Q: A tryptophan, beside a tyrosine in a loop, marks the site on our target, a ChsH2 C-terminal OB-fold domain-containing protein from Pseudomonadota.

The target is: MGIPIYPPKIEDPLFQGYYDGLEAGELRITADAETGEWIWYPPEVIPGKPDAVLEWRPVSPEGSAYSFTTVIRSLLPGDHKAEVPFTVVLFEPDDAPGVRVPGLLIDADGIEPRCGMRLRFRAVQAGDHKIASFAPLA

The starting 73-residue minibinder is: GLTEDELEAIVAAVYVYYHGSPPPANAIEELFGSESARLDAIAFQDDDGNRNALVHYSDEEYDDIFIQFLRAN

This is the structural model for those sequences.
């Protein structure tokens, strides 16, 4: 498959809405269900509001790279070897400024990653499940 | 040392790699509180002058060391 990550932890109840979104082809992030305020990164409880409900809501699939890092070498032996190099971007959706959603950079052969680079979200298959990835928009 | 933006990118990449998801808020809070038990990272400059991080990630399931190329302009 060529996807360089471990199988997704789809059983994590904190991220159920995130994975449901990926299966539906959507990038979802958490918001206060009453106010609509984006709450990112997802907490188990909103600080100071223990009774508030978080909802996973879709964001724009278009946005830009806030930052990135490239894993270039894995140093430990084991059954699973990282397929290096691979790049993770922090994606800022156009309709949720200040939110930074990580995912794999894909379809960027011959393109040097840069901050501000325009990206489009894609839900891609990794084994039996989907993960978040981002491709250059242009 | 590593900047906050660099630390955020490092921990996010680790979570994508091992979990397939963003980090939860407490993983971020641990990093910025300088109390992370599961992630250590040290910046260094490679032979070509590029900024890298040596990253050790450890939890109940995983214990790995990586080299990550940090964003250069």
């Amino acid at each position: 498959m060529g996807i360089p990550i471990y199988p997704p932890k789809i059983e994590d109840p904190l991220f159920q809405g995130y994975y449901d979104g990926l299966e539906a082809g959507e990038l979802r992030i958490t918001a206060d269900a009453e106010t609509g305020e984006w709450i990112w990164y997802p907490p188990e409880v909103i600080p100071g509001k223990p009774d508030a409900v978080l909802e996973w809501r879709p964001v724009s699939p278009e946005g830009s790279a806030y930052s990135f890092t490239t894993v270039i070498r894995s140093l430990l032996p084991g059954d699973h070897k990282a397929e290096v190099p691979f790049t993770v971007v922090l994606f800022e959706p156009d309709d949720a400024p200040g939110v930074r959603v990580p995912g794999l950079l894909i379809d960027a052969d011959g393109i040097e990653p840069r901050c501000g680079m325009r990206l489009r979200f894609r839900a891609v298959q990794a084994g039996d499940h989907k993960i978040a990835s981002f491709a250059p928009l242009a | 040392g590593l900047t906050e933006d660099e630390l955020e990118a490092i921990v996010a990449a680790v979570y994508v790699y091992y979990h397939g998801s963003p980090p939860p808020a407490n993983a971020i809070e641990e990093l910025f509180g300088s109390e992370s038990a599961r992630l250590d990272a040290i910046a260094f400059q490679d032979d070509d002058g590029n900024r890298n991080a040596l990253v050790h990630y450890s939890d109940e399931e995983y214990d790995d060391i990586f080299i990550q190329f940090l964003r250069a302009n």

How are its mutants judged?

A: Each is compared with the running best. Every structure, and every gain, loss or tie in binding, is computed rather than measured.

Q: Suppose the binder takes V16Y, Y18W, H19D and I67V. What happens?

A: Binding probably weakens. Position 67, in the binder's third strand, loses backbone hydrogen bonds to target I72 and R73, and position 19, in its first helix, loses its bond to target Y19. No single substitution can be blamed.

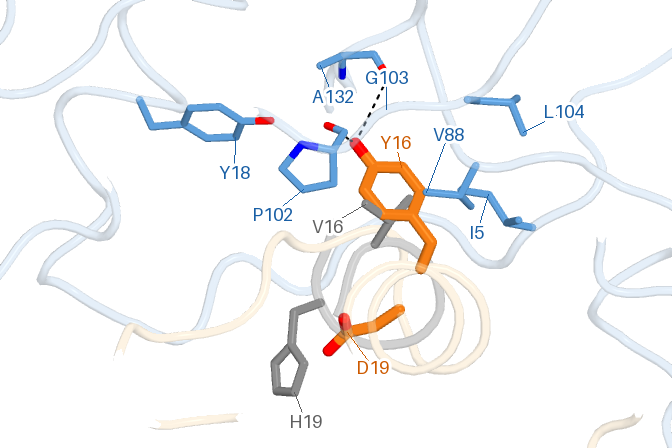
V16Y and H19D near target I5, V88 and P102, with old side chains gray, new ones orange and target residues blue. Only one of the repeated predictions is pictured each time, with dashes for its possible hydrogen bonds; some don't hold up in repeat predictions, and the text doesn't count them.

Q: Could S21G, Y62H, I65L and F69V cost the binder some grip?

A: No, the predicted grip stays about the same. Yet binder positions 65 and 69 lose backbone bonds to target L75 and T70, and position 62 leaves target K9. The contacts don't explain the tie.

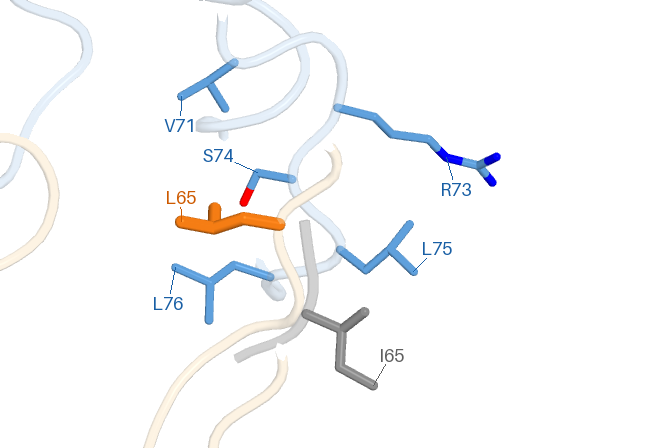
I65L beside target S74 and L75.

Q: True or false: D64E boosts affinity.

A: False; modelled affinity stays level. This strand residue keeps its charge and moves from target L76 to L75, gaining a backbone bond, while binder Y62 loses its hydrogen bond to target K9. The changes may cancel.

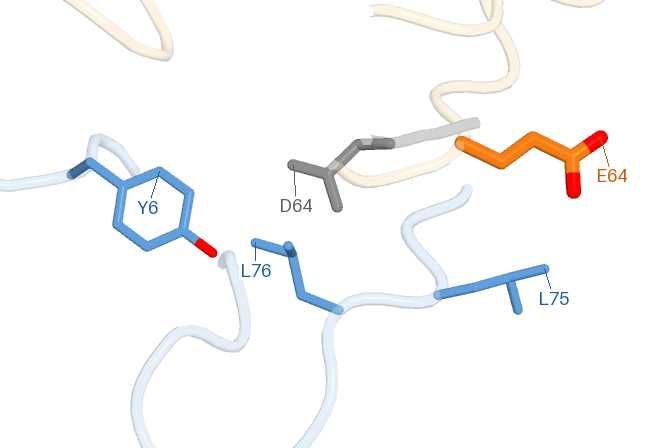
D64E near target Y6, L75 and L76.

Q: Would Q68P tighten or loosen the grip?

A: Loosen it greatly, by prediction. Binder Q68 hydrogen-bonds to target T69 and rests against V71, whereas proline makes no lasting contact. Lacking a backbone NH, proline probably also distorts the strand.

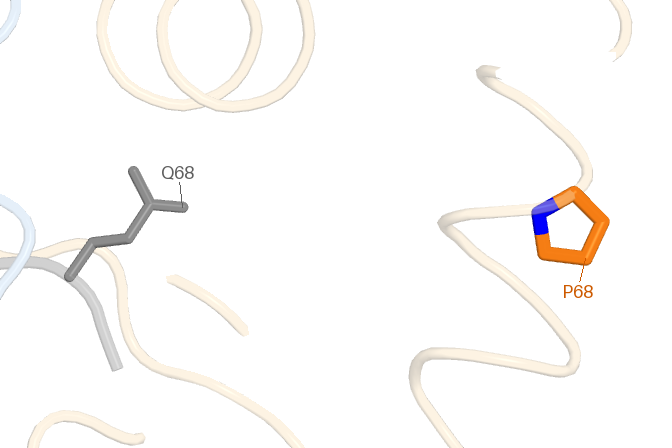
Q68P, with the old binder laid onto the new pose.

Q: Is Y62I tolerated without loss of affinity?

A: No, predicted affinity falls. The loop tyrosine lies against target Y6 and hydrogen-bonds to K9. Isoleucine meets target L75 instead, and the binder shifts, suggesting that the ring and hydroxyl help position it here.

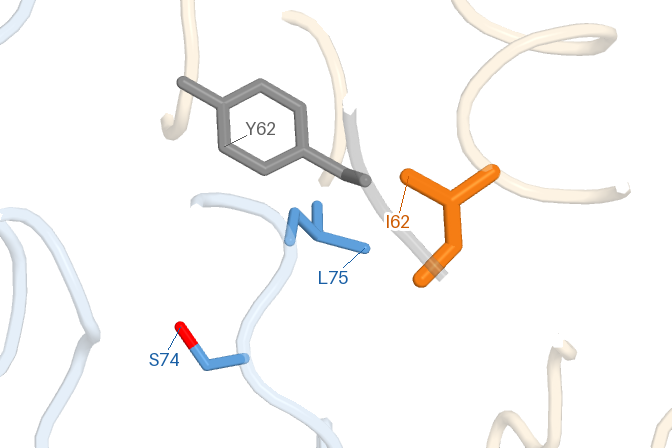
Y62I near target S74 and L75, with the old binder laid onto the new pose.

Q: Should the combination D5V, A12E, Y18F and F69P be avoided?

A: Yes, computed binding drops sharply. Position 69 loses backbone bonds to target T69 and T70, position 5 leaves target Y66, and the pose shifts. Another strand proline is a plausible cause, though it isn't isolated.

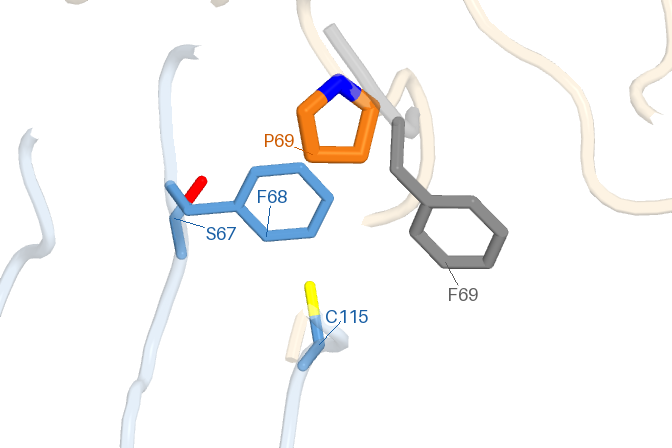
F69P near target S67, F68 and C115, with the old binder laid onto the new pose.

Q: Suppose F69V comes alone. What happens to binding?

A: It likely improves, and this mutant becomes the running best. Valine keeps the backbone bonds to target T69 and T70 and adds packing against I72. Its branched shape favors strands and may fit here better than a ring.

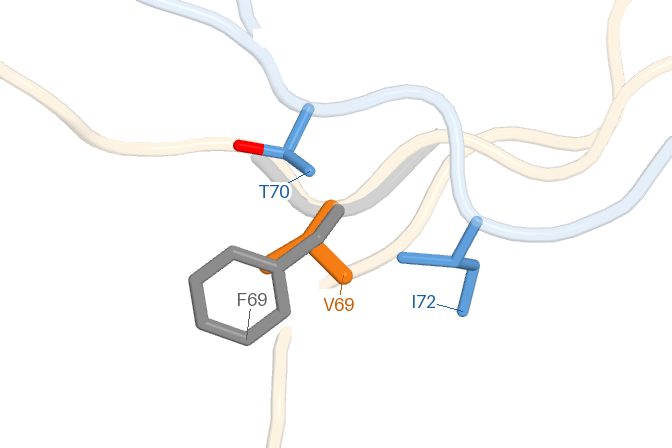
F69V beside target T70 and I72.

Q: Could S21E, A25P, L39I and V69R cost some grip?

A: Yes, the modelled grip loosens. In the binder's loop, position 21 leaves target F15 and Y18, and proline at 25 loses the backbone bond to target P42. Arginine keeps valine's contacts and position 39 has no steady ones, so the loop seems the likelier cause.

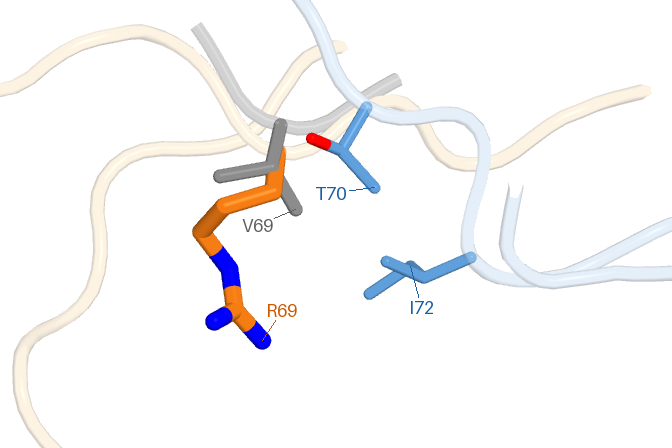
V69R beside target T70 and I72.

Q: True or false: H19Q raises affinity.

A: False; predicted affinity falls steeply. Position 19 trades a backbone hydrogen bond with target Y19 for one with K9, and binder E8 loses its hold on target Y41. The disturbance seems to travel along the helix.

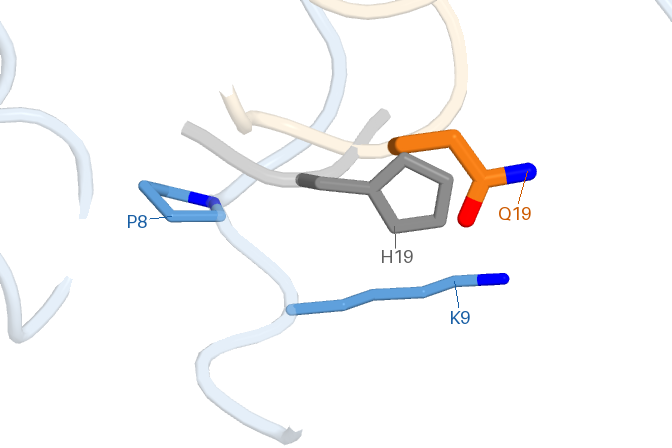
H19Q near target P8 and K9.

Q: Would A9L, Y17Q, Y18F and N26G tighten or loosen the grip?

A: Tighten it, the predictions say, making this the running best. In the helix, alanine reaches only target T69, while leucine also meets S67, F68 and L90. Binder Q17 keeps only target F86, F18 loses a backbone bond to target K9, and position 26 stays off the interface. Leucine's greater nonpolar reach may outweigh the losses, but the credit belongs to the set.

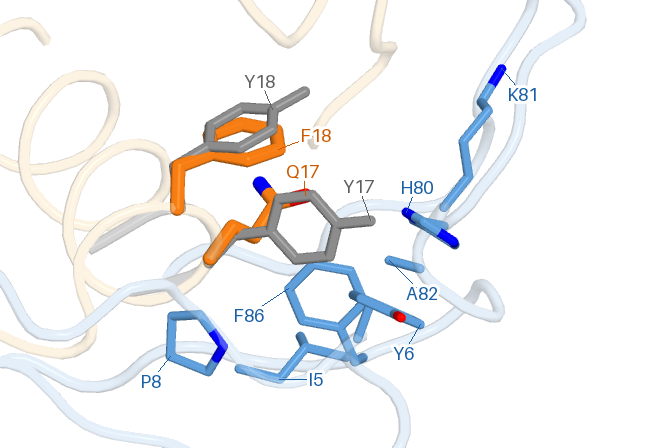
Y17Q and Y18F near target Y6, P8, A82 and F86.

Q: Is H19Y tolerated?

A: Yes, with expected affinity about unchanged, so the running best keeps histidine. Tyrosine loses the bond to target Y19, merely grazing it along with P8 and K9. Losing that bond therefore cannot alone explain the glutamine result.

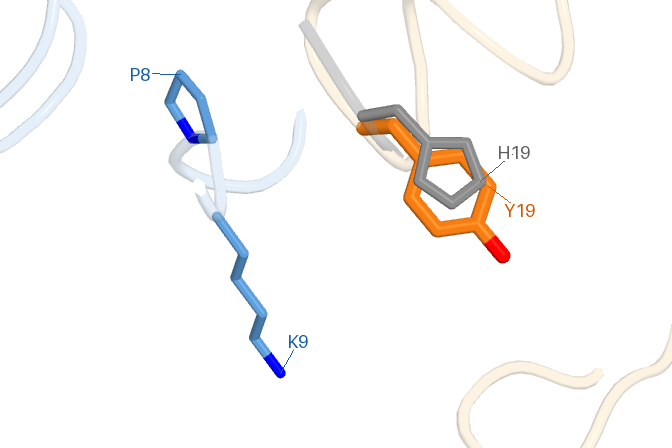
H19Y near target P8 and K9.

Q: Should F66Y be avoided?

A: Yes, predicted binding drops heavily. The strand's phenylalanine lies against target V71 and S74. Tyrosine moves to target L75, and binder I65 loses its backbone bond there. The added hydroxyl may not fit where the ring sat.

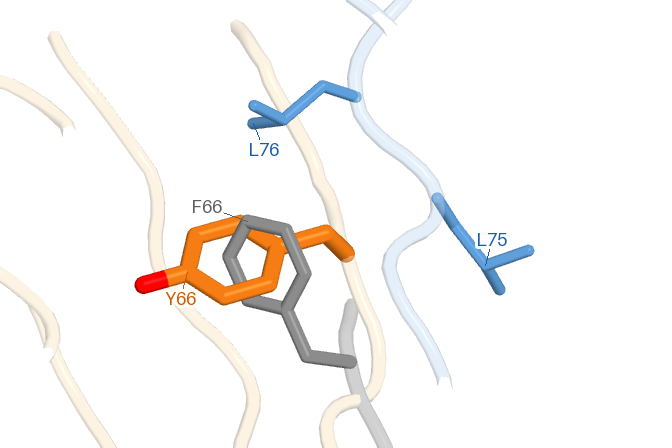
F66Y near target L75 and L76, with the old binder laid onto the new pose.

Q: Suppose P22N is introduced. What follows?

A: Binding probably weakens a great deal. This loop proline nestles among target F15, Y18, W40, Y41 and P102. Asparagine hydrogen-bonds to target Y18, but both it and binder E8 lose contact with Y41. The aromatic pocket appears to prefer a rigid, nonpolar ring.

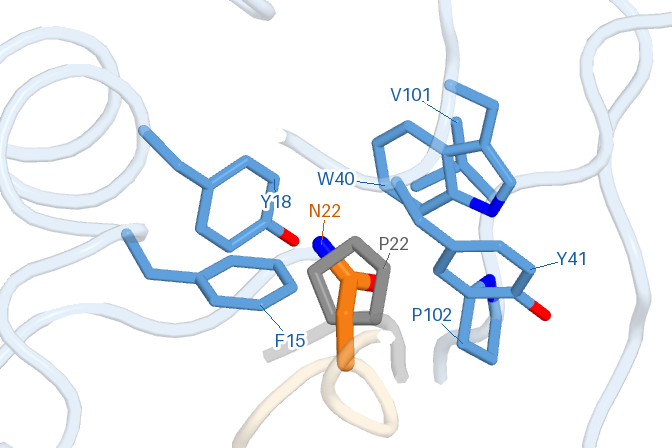
P22N among target F15, Y18, W40, Y41 and P102.

Q: Could V16F, D64N, I67V and Q68S cost some grip?

A: Yes, the computed grip loosens greatly, and the binder sits differently. Position 16 leaves target V88 and L104 for the aromatic pocket around W40. Neutral N64 loses the salt bridge to target K81, and position 67 pairs with target T70 instead of I72 and R73. Any of these could contribute.

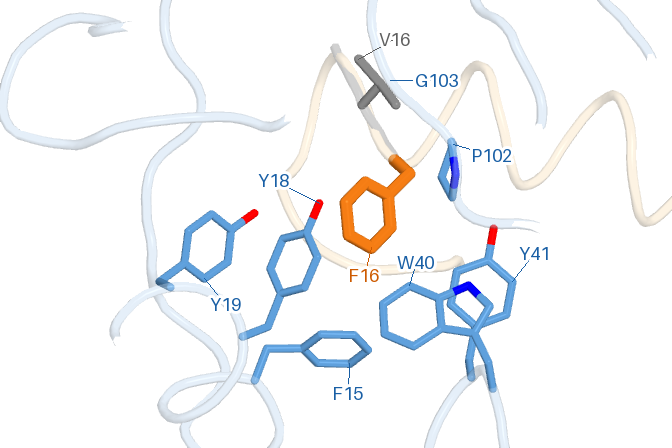
V16F among target F15, Y18, W40 and Y41.

Q: True or false: H19Q, A25P, I65V and Q68L boost affinity.

A: False; modelled affinity goes down. Binder V65 keeps its contacts with target L75 and L76, but positions 25 and 68 lose hydrogen bonds to target P42 and T69. Glutamine again turns to target K9, and its showing alone makes it a suspect.

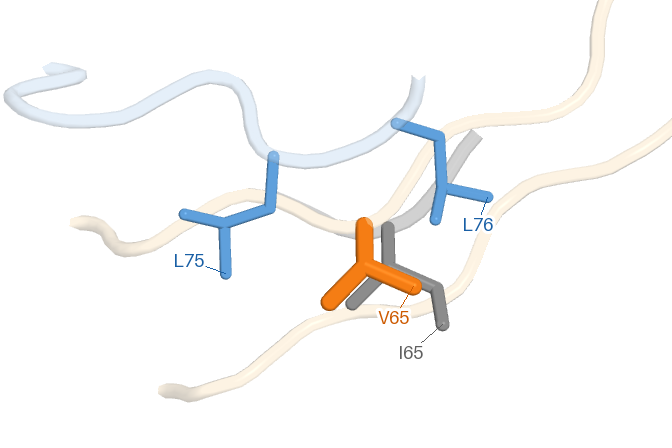
I65V beside target L75 and L76.

Q: Would E8I, L9A, P23Y and L70F tighten or loosen the grip?

A: Loosen it severely, by prediction, and the mutant cannot be placed reliably, so its contacts are unknown. Isoleucine cannot supply binder E8's salt bridge to target R100 or hydrogen bond to Y41, and alanine lacks leucine's reach. Both may matter, as may replacing binder P23, which rests on target Y41.

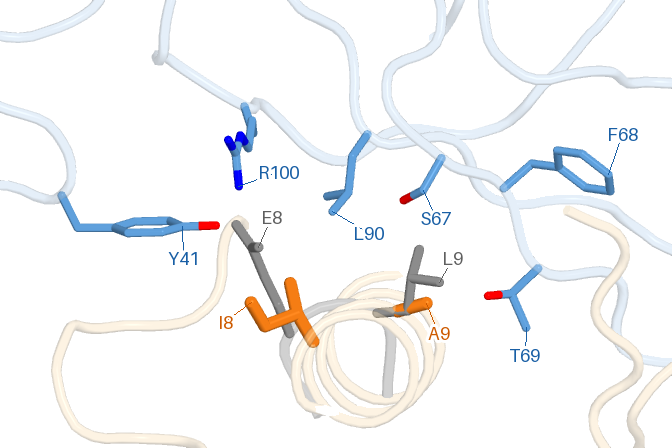
L9A and E8I near target Y41, F68, L90 and R100.

Q: Which design is best overall?

A: The one carrying F69V, A9L, Y17Q, Y18F and N26G. It is predicted to bind far better than the start, with a confidently modelled interface.

Its sequence is: GLTEDELELIVAAVYVQFHGSPPPAGAIEELFGSESARLDAIAFQDDDGNRNALVHYSDEEYDDIFIQVLRAN

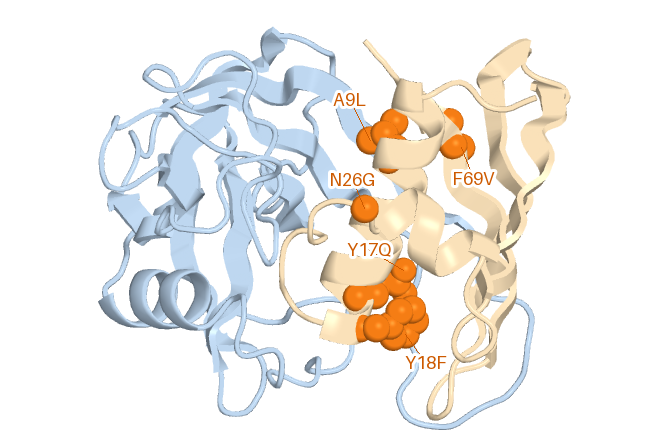
The final complex, with the target pale blue, the binder pale orange and side chains that differ from the start as orange spheres.

Q: What does this target want from a binder?

A: The predictions favor a strand paired backbone to backbone along target F68 to L75. On the binder, that means an acid at 64, phenylalanine at 66, glutamine at 68 and branched nonpolar residues at 65, 67 and 69. Only valine at 69 is isolated as a gain.

They also favor binder P22 in the aromatic pocket around target W40, and histidine or tyrosine at binder position 19. Less directly, they support a helix with an acid at 8 for target R100, leucine at 9 and compact valine at 16, followed by small loop residues at 21 and 25.

They argue against Q68P, F66Y, H19Q and P22N, each costly alone, and more tentatively against proline at binder positions 25 and 69, whose backbones hydrogen-bond to the target.